How does a small protein hold on to a surface made largely of loops, where flexible, positively charged side chains lie beside bare glycine backbone and an aromatic ring? This is the problem posed by a site on a ribosome-associated protein from Bacillota, taken here as the target for a 94-residue minibinder. Nothing was measured: all structures and outcomes below are computed predictions.

The target, possibly one domain of the full protein, is: MEIKINTEFITLAQMLKMADIVQSGGEAKYAVKELDIKVNDELENRRGRKLYPGDRVIVNGEHYTIV

The starting binder is: QTAEEAVEAIFDVADELGIDYIVADVNANGEVEFHVNYVNPPNPSPAERRFHRALLRAQRRAVERFLRGEIRSEAELEREFRRLYLRLRRRYLQ

Predicted starting complex, target first:
């Protein structure tokens, strides 16, 4: 699944909201700790992680690419 | 009192207030950097841009006080961020 951005980067929290995985930053706070999220094959638990075009995110086995 | 704690305080207050355009991170020098990042396309008005610049400056100063120990806890920093946001919003966006 592709997440199109028109900024230099988005945060992991913003991506989770854009993908409808969470409804708010508050949900993102817990989701990054509960869902075993990987960015470029490394575990990530910071909701403020910057995601640039080309980055790959895996959430609950679903694959996202920032474009 | 660390840069990472300050970043968490910024995100916690932003979530509480429904703000999704303020981003903070810790750079390679261990410093907190602030950005405004308009992910969805609201085009902020000139008044909103002035408000955001003032808010980022005030938040940076509060983080410096926190790292120096003048703001003594993460909870106190969160209260300061909330106060700054509401005060500056009223000043710039009436």
């Amino acid at each position: 699944m592709e997440i199109k951005i028109n900024t230099e980067f988005i945060t992991l929290a913003q991506m989770l909201k854009m993908a409808d995985i969470v409804q708010s930053g508050g949900e993102a706070k817990y989701a990054v700790k509960e869902l075993d999220i990987k960015v470029n094959d490394e575990l990530e638990n910071r909701r403020g992680r910057k995601l640039y075009p080309g980055d790959r995110v895996i959430v609950n086995g679903e694959h996202y690419t920032i474009v | 009192q660390t840069a990472e704690e300050a970043v968490e305080a910024i995100f916690d207050v932003a979530d509480e207030l429904g703000i999704d355009y303020i981003v903070a991170d810790v750079n390679a020098n261990g410093e907190v950097e602030f950005h405004v990042n308009y992910v969805n396309p609201p085009n902020p008005s000139p008044a909103e841009r002035r408000f955001h610049r003032a808010l980022l400056r005030a938040q940076r100063r509060a983080v410096e006080r926190f790292l120096r120990g003048e703001i003594r806890s993460e909870a106190e920093l969160e209260r300061e961020f909330r106060r700054l946001y509401l005060r500056l919003r009223r000043r710039y966006l009436q």

On the binder's first helix, E8 and D12 form salt bridges with target R47, and D12 also pairs with target K29. Binder F11 lies against target R47 and G48, while D15 hydrogen-bonds to the backbone of target G25 and G26. On the binder's strands, V23 meets target F9 and T11, D25 pairs with target R46, and H35 touches target F9 and K50. Binder loop residues D20, N37 and V39 complete the interface. Each variant is built from the best design so far, called the template, and compared with it.

As far as binding the target goes, D25E with V39I is predicted to be neutral. On the first strand, the longer glutamate trades the salt bridge to target R46 for one to K50, and the loop isoleucine touches target Q14 just as valine does. One ion pair seems to substitute for another, and the template stays unchanged.

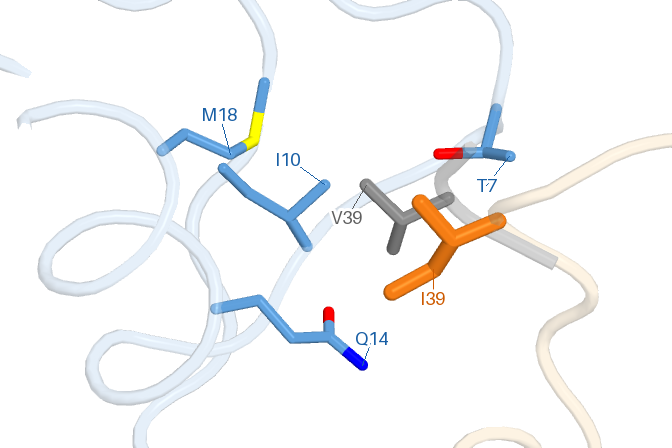
V39I is shown near target T7, I10, Q14 and M18, with the old side chain gray, the new one orange and target residues blue. Only one of the repeated predictions is pictured each time, with dashes for its possible hydrogen bonds; the description keeps to bonds found in a majority of the models.

Scoring of E8Q with D15I places the variant below the template in predicted binding. These helix swaps remove the charge facing target R47 and the carboxylate that accepts hydrogen bonds from target G25 and G26. No reliable bound arrangement emerges, and either loss could be responsible.

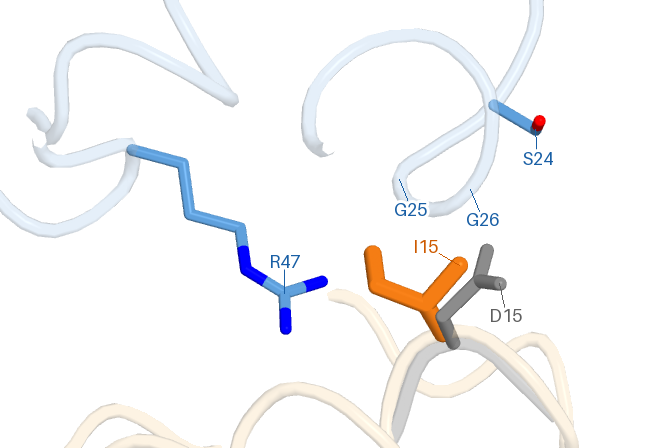
D15I is laid onto the template's pose beside target S24, G25, G26 and R47.

For D15S with D25H, the computed verdict is detrimental. The binder's placement is again uncertain, so only the old contacts offer guidance. Serine may be too short to reach the target's glycine backbone, and a mostly neutral histidine is probably a poor partner for target R46.

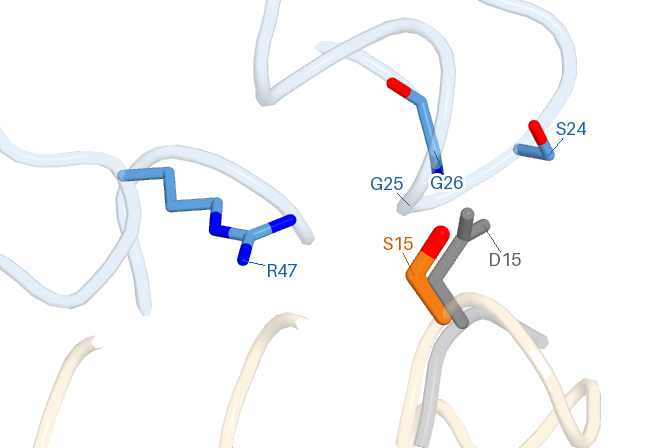
D15S is shown with target S24, G25, G26 and R47.

In terms of predicted binding, H35D with V36I is beneficial. On the second strand, D35 still rests against target F9 and turns the hydrogen bond to target K50 into a salt bridge. Binder D25 gains contact with target G48 and binder N37 with the target's F9, although binder D20 loses its backbone hydrogen bond to target Q14. The new ion pair is a plausible cause, since residue 36 makes no lasting target contact, but the swaps are not tested separately. Both enter the template.

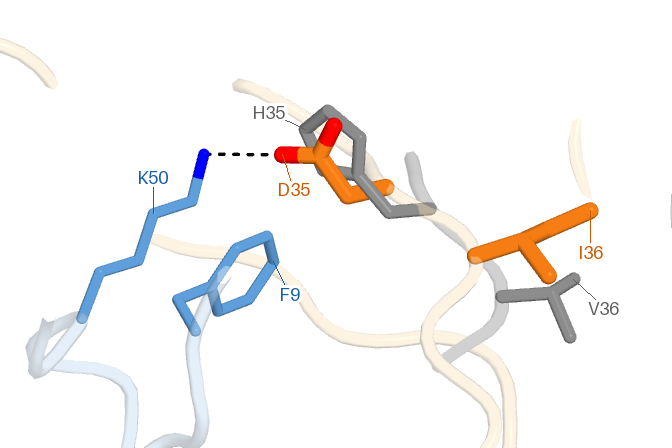
H35D and V36I are shown with target F9 and K50.

Modelling places D35V with N37G far below the template. Valine cannot pair with target K50, and glycine removes a loop side chain that hydrogen-bonds to the backbone of target F9. Glycine may also loosen the loop, though there is no dependable complex in which to check this.

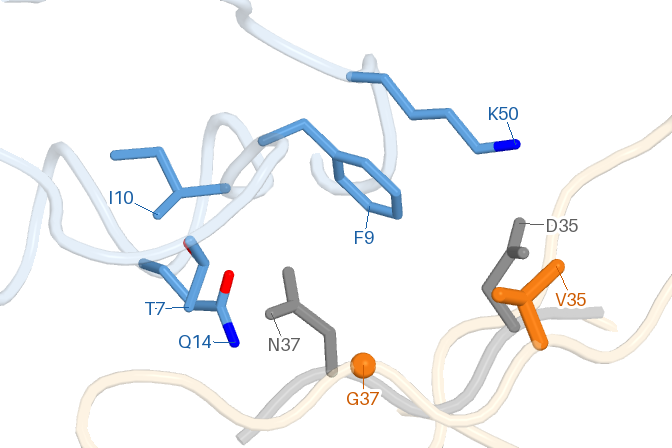
D35V and N37G are shown with target T7, F9, I10, Q14 and K50.

The predicted verdict on V23Q with D35Y is detrimental. Glutamine on the first strand keeps contact with target T11 but loses F9. Tyrosine lies against target F9 and K50 without forming a salt bridge, and the packing recently gained by binder D25 and N37 disappears. A larger side chain apparently does not make up for these losses.

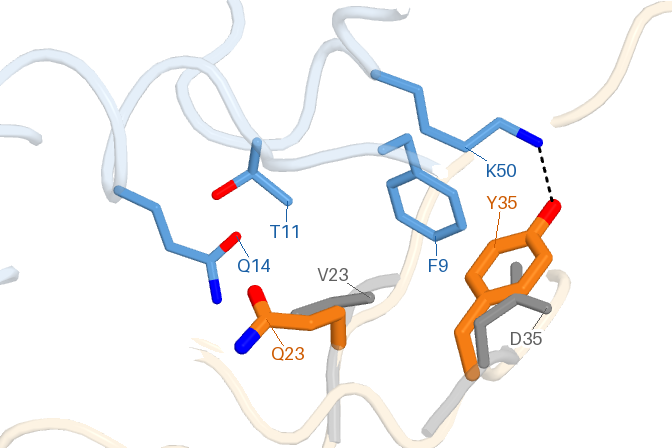
V23Q and D35Y are shown with target F9, T11, Q14 and K50.

Where binding is concerned, D25F with D35I is expected to be strongly detrimental. The two strand aspartates that pair with target R46 and K50 become hydrophobic, and the binder cannot be placed with confidence. Both target charges are presumably left without partners.

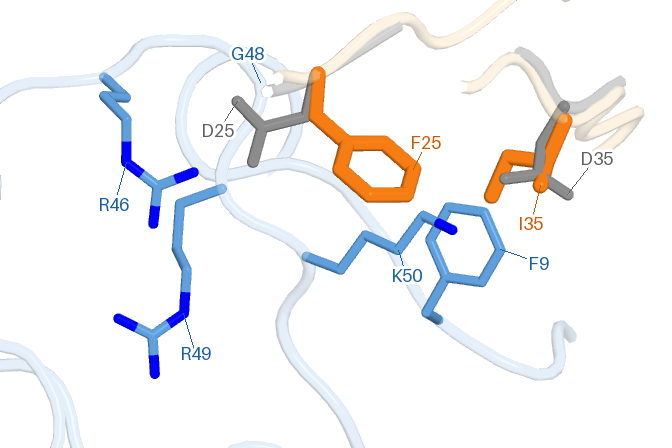
D25F and D35I are overlaid on the template's pose near target F9, R46, G48 and K50.

Scoring puts D12Q with D25Y far below the template in predicted binding. In the template, D12 bridges target K29 and R47 while D25 pairs with target R46. Glutamine and tyrosine can form hydrogen bonds but carry no charge, which may explain why no convincing complex appears.

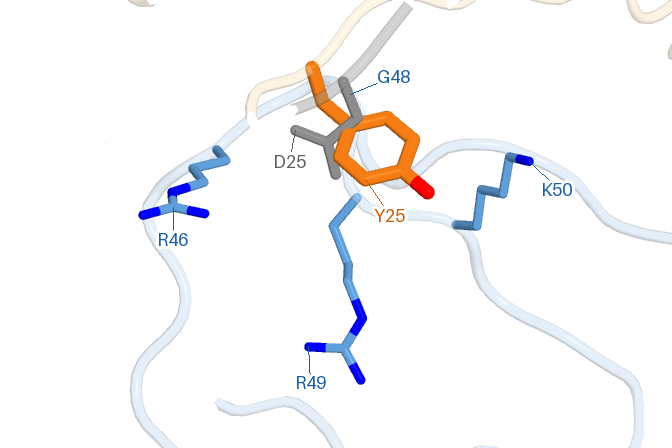
D25Y is shown with target R46, G48, R49 and K50.

For E8T with D12Q, the computed verdict is strongly detrimental. The original acids sit one helical turn apart and converge on target R47. Neutral replacements remove both partners of that arginine, along with the partner of target K29, a likely reason that the binding mode becomes uncertain.

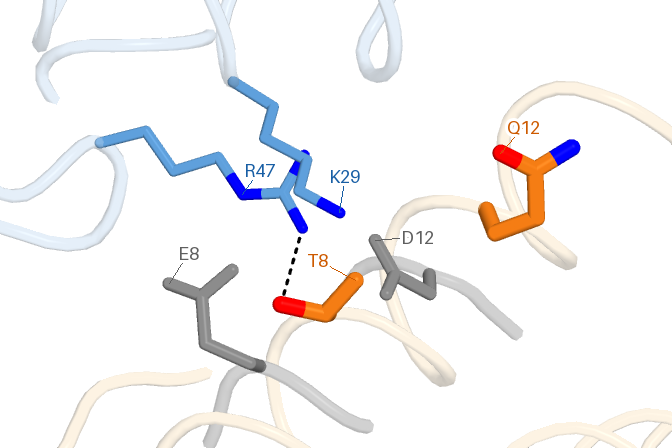
E8T and D12Q are shown with target K29 and R47.

As for binding, D15S with D25Q is predicted to be very harmful. No trustworthy geometry is available, but the chemistry resembles that of the earlier serine variant: a shorter, neutral residue replaces the acid at target G25 and G26, and target R46 loses its countercharge. The two effects cannot be separated.

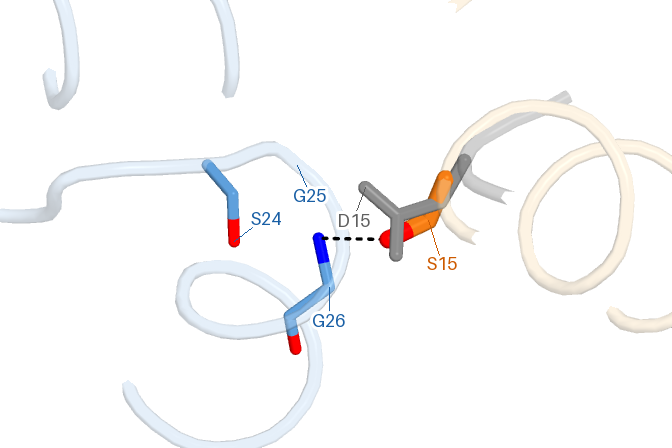
D15S is shown beside target S24, G25 and G26.

The prediction ranks D12E with V23Y far below the template, with no well-defined complex. Glutamate keeps the charge, but its extra length may fit poorly between target K29 and R47. Tyrosine, for its part, may be too bulky for the space valine fills against target F9 and T11.

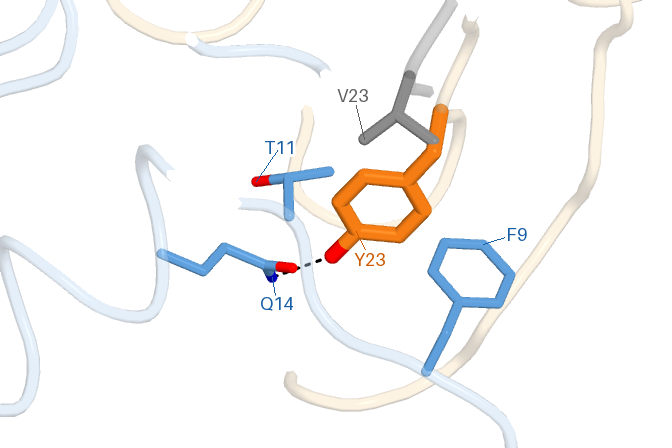
V23Y is shown with target F9, T11 and Q14.

The modelled verdict on D15E with N37H is detrimental. Histidine preserves the loop's contacts with target F9, but glutamate hydrogen-bonds only to target G25, no longer to G26. Binder V23, D25 and D35 also lose their packing against target T11, G48 and F9, respectively. This suggests that the larger side chains slightly shift the whole interface.

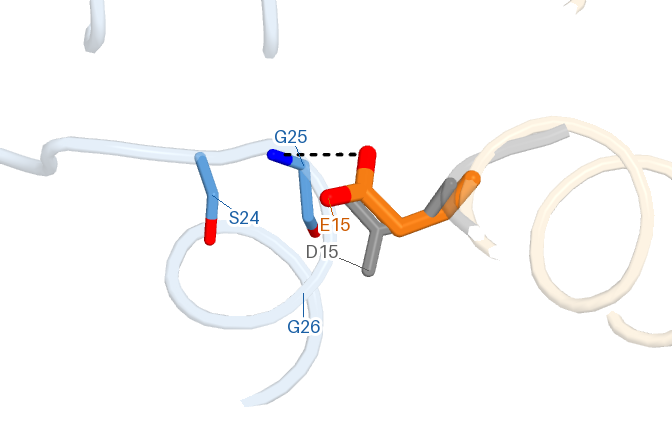
D15E is shown with target S24, G25 and G26.

For binding the target, F11E with N37D is computed to be strongly detrimental. The helix loses a nonpolar surface against target R47 and G48, and the loop loses an amide that may donate its hydrogen bond to the backbone of target F9. The binder's position is unresolved, but added negative charge does not appear to help automatically, even at a basic site.

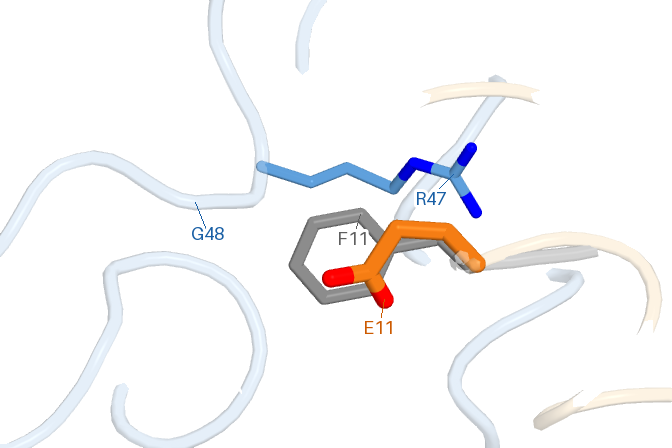
F11E is superimposed on the template's pose beside target R47 and G48.

Scoring of D25L with Y38G places its predicted binding below the template's. Leucine touches target G48 and K50 but gives up the salt bridge to R46, while loop residue 38 only grazes target T7 in either form. Binder N37 shifts its hydrogen bond from the backbone of target F9 to Q14. New backbone hydrogen bonds, from binder D20 to target Q14 and from binder V26 to target R46, seemingly fail to compensate.

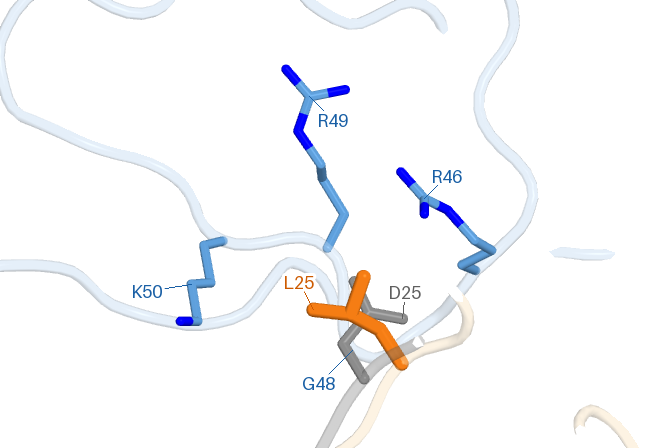
D25L is shown with target R46, G48, R49 and K50.

For F11L with V26Y, the predicted verdict is beneficial. Leucine keeps the helix against target R47, though it no longer reaches G48. On the first strand, where valine only brushes target R46, tyrosine lies against it and makes a backbone hydrogen bond to it. Aromatic rings often suit arginine, so this contact may drive the gain, although L11 could contribute. Both swaps join the template.

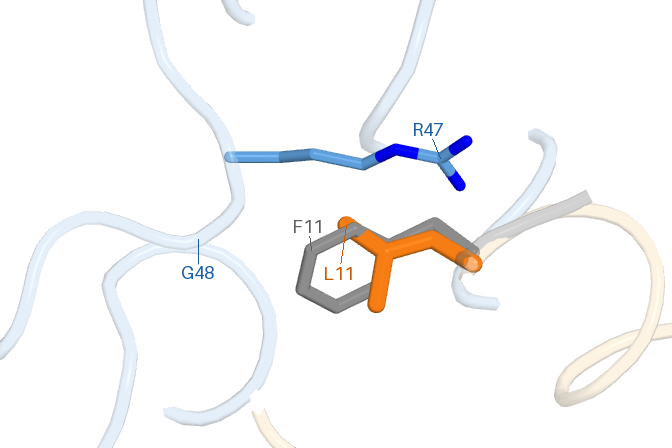
F11L is shown with target R47 and G48.

As far as predicted binding goes, I10V with F81L is beneficial. These positions, on the first and third helices, make no persistent contact with the target before or after. Binder V39 gains a contact with target I10, perhaps because the smaller side chains let the fold settle differently, but the contacts do not establish a cause. Both swaps are carried forward.

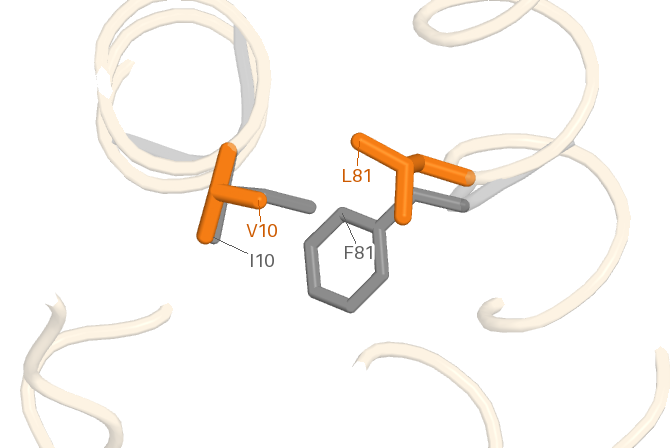
I10V and F81L are shown, with no target residue near enough to be drawn.

The best design overall thus carries I10V, F11L, V26Y, H35D, V36I and F81L. It is predicted to bind far better than the starting design, and its interface is modelled with confidence.

Its sequence is: QTAEEAVEAVLDVADELGIDYIVADYNANGEVEFDINYVNPPNPSPAERRFHRALLRAQRRAVERFLRGEIRSEAELERELRRLYLRLRRRYLQ

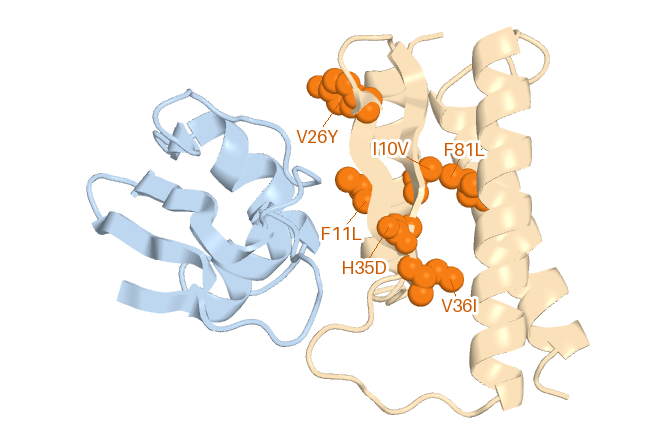
The final complex is shown with the target in pale blue, the binder in pale orange and the side chains that differ from the start as orange spheres.

The predictions favor a binder that meets this target's positive charges with well-placed acids: E8 and D12 at target R47, D12 also at target K29, D25 at target R46, and D35 at target K50. Glutamate appears tolerable at binder position 25, at least in the starting design, whereas aspartate seems the better fit at position 15, against the backbone of target G25 and G26.

Around these acids, the models prefer a compact hydrophobic residue at binder position 23 against target F9 and T11, a nonpolar one such as leucine at 11 against target R47, tyrosine at 26 against target R46, and asparagine at 37 for the backbone of target F9. They disfavor neutralizing the acids, enlarging residue 23, and adding acids at positions 11 and 37. Because every swap is tested with a partner, each of these preferences remains an inference.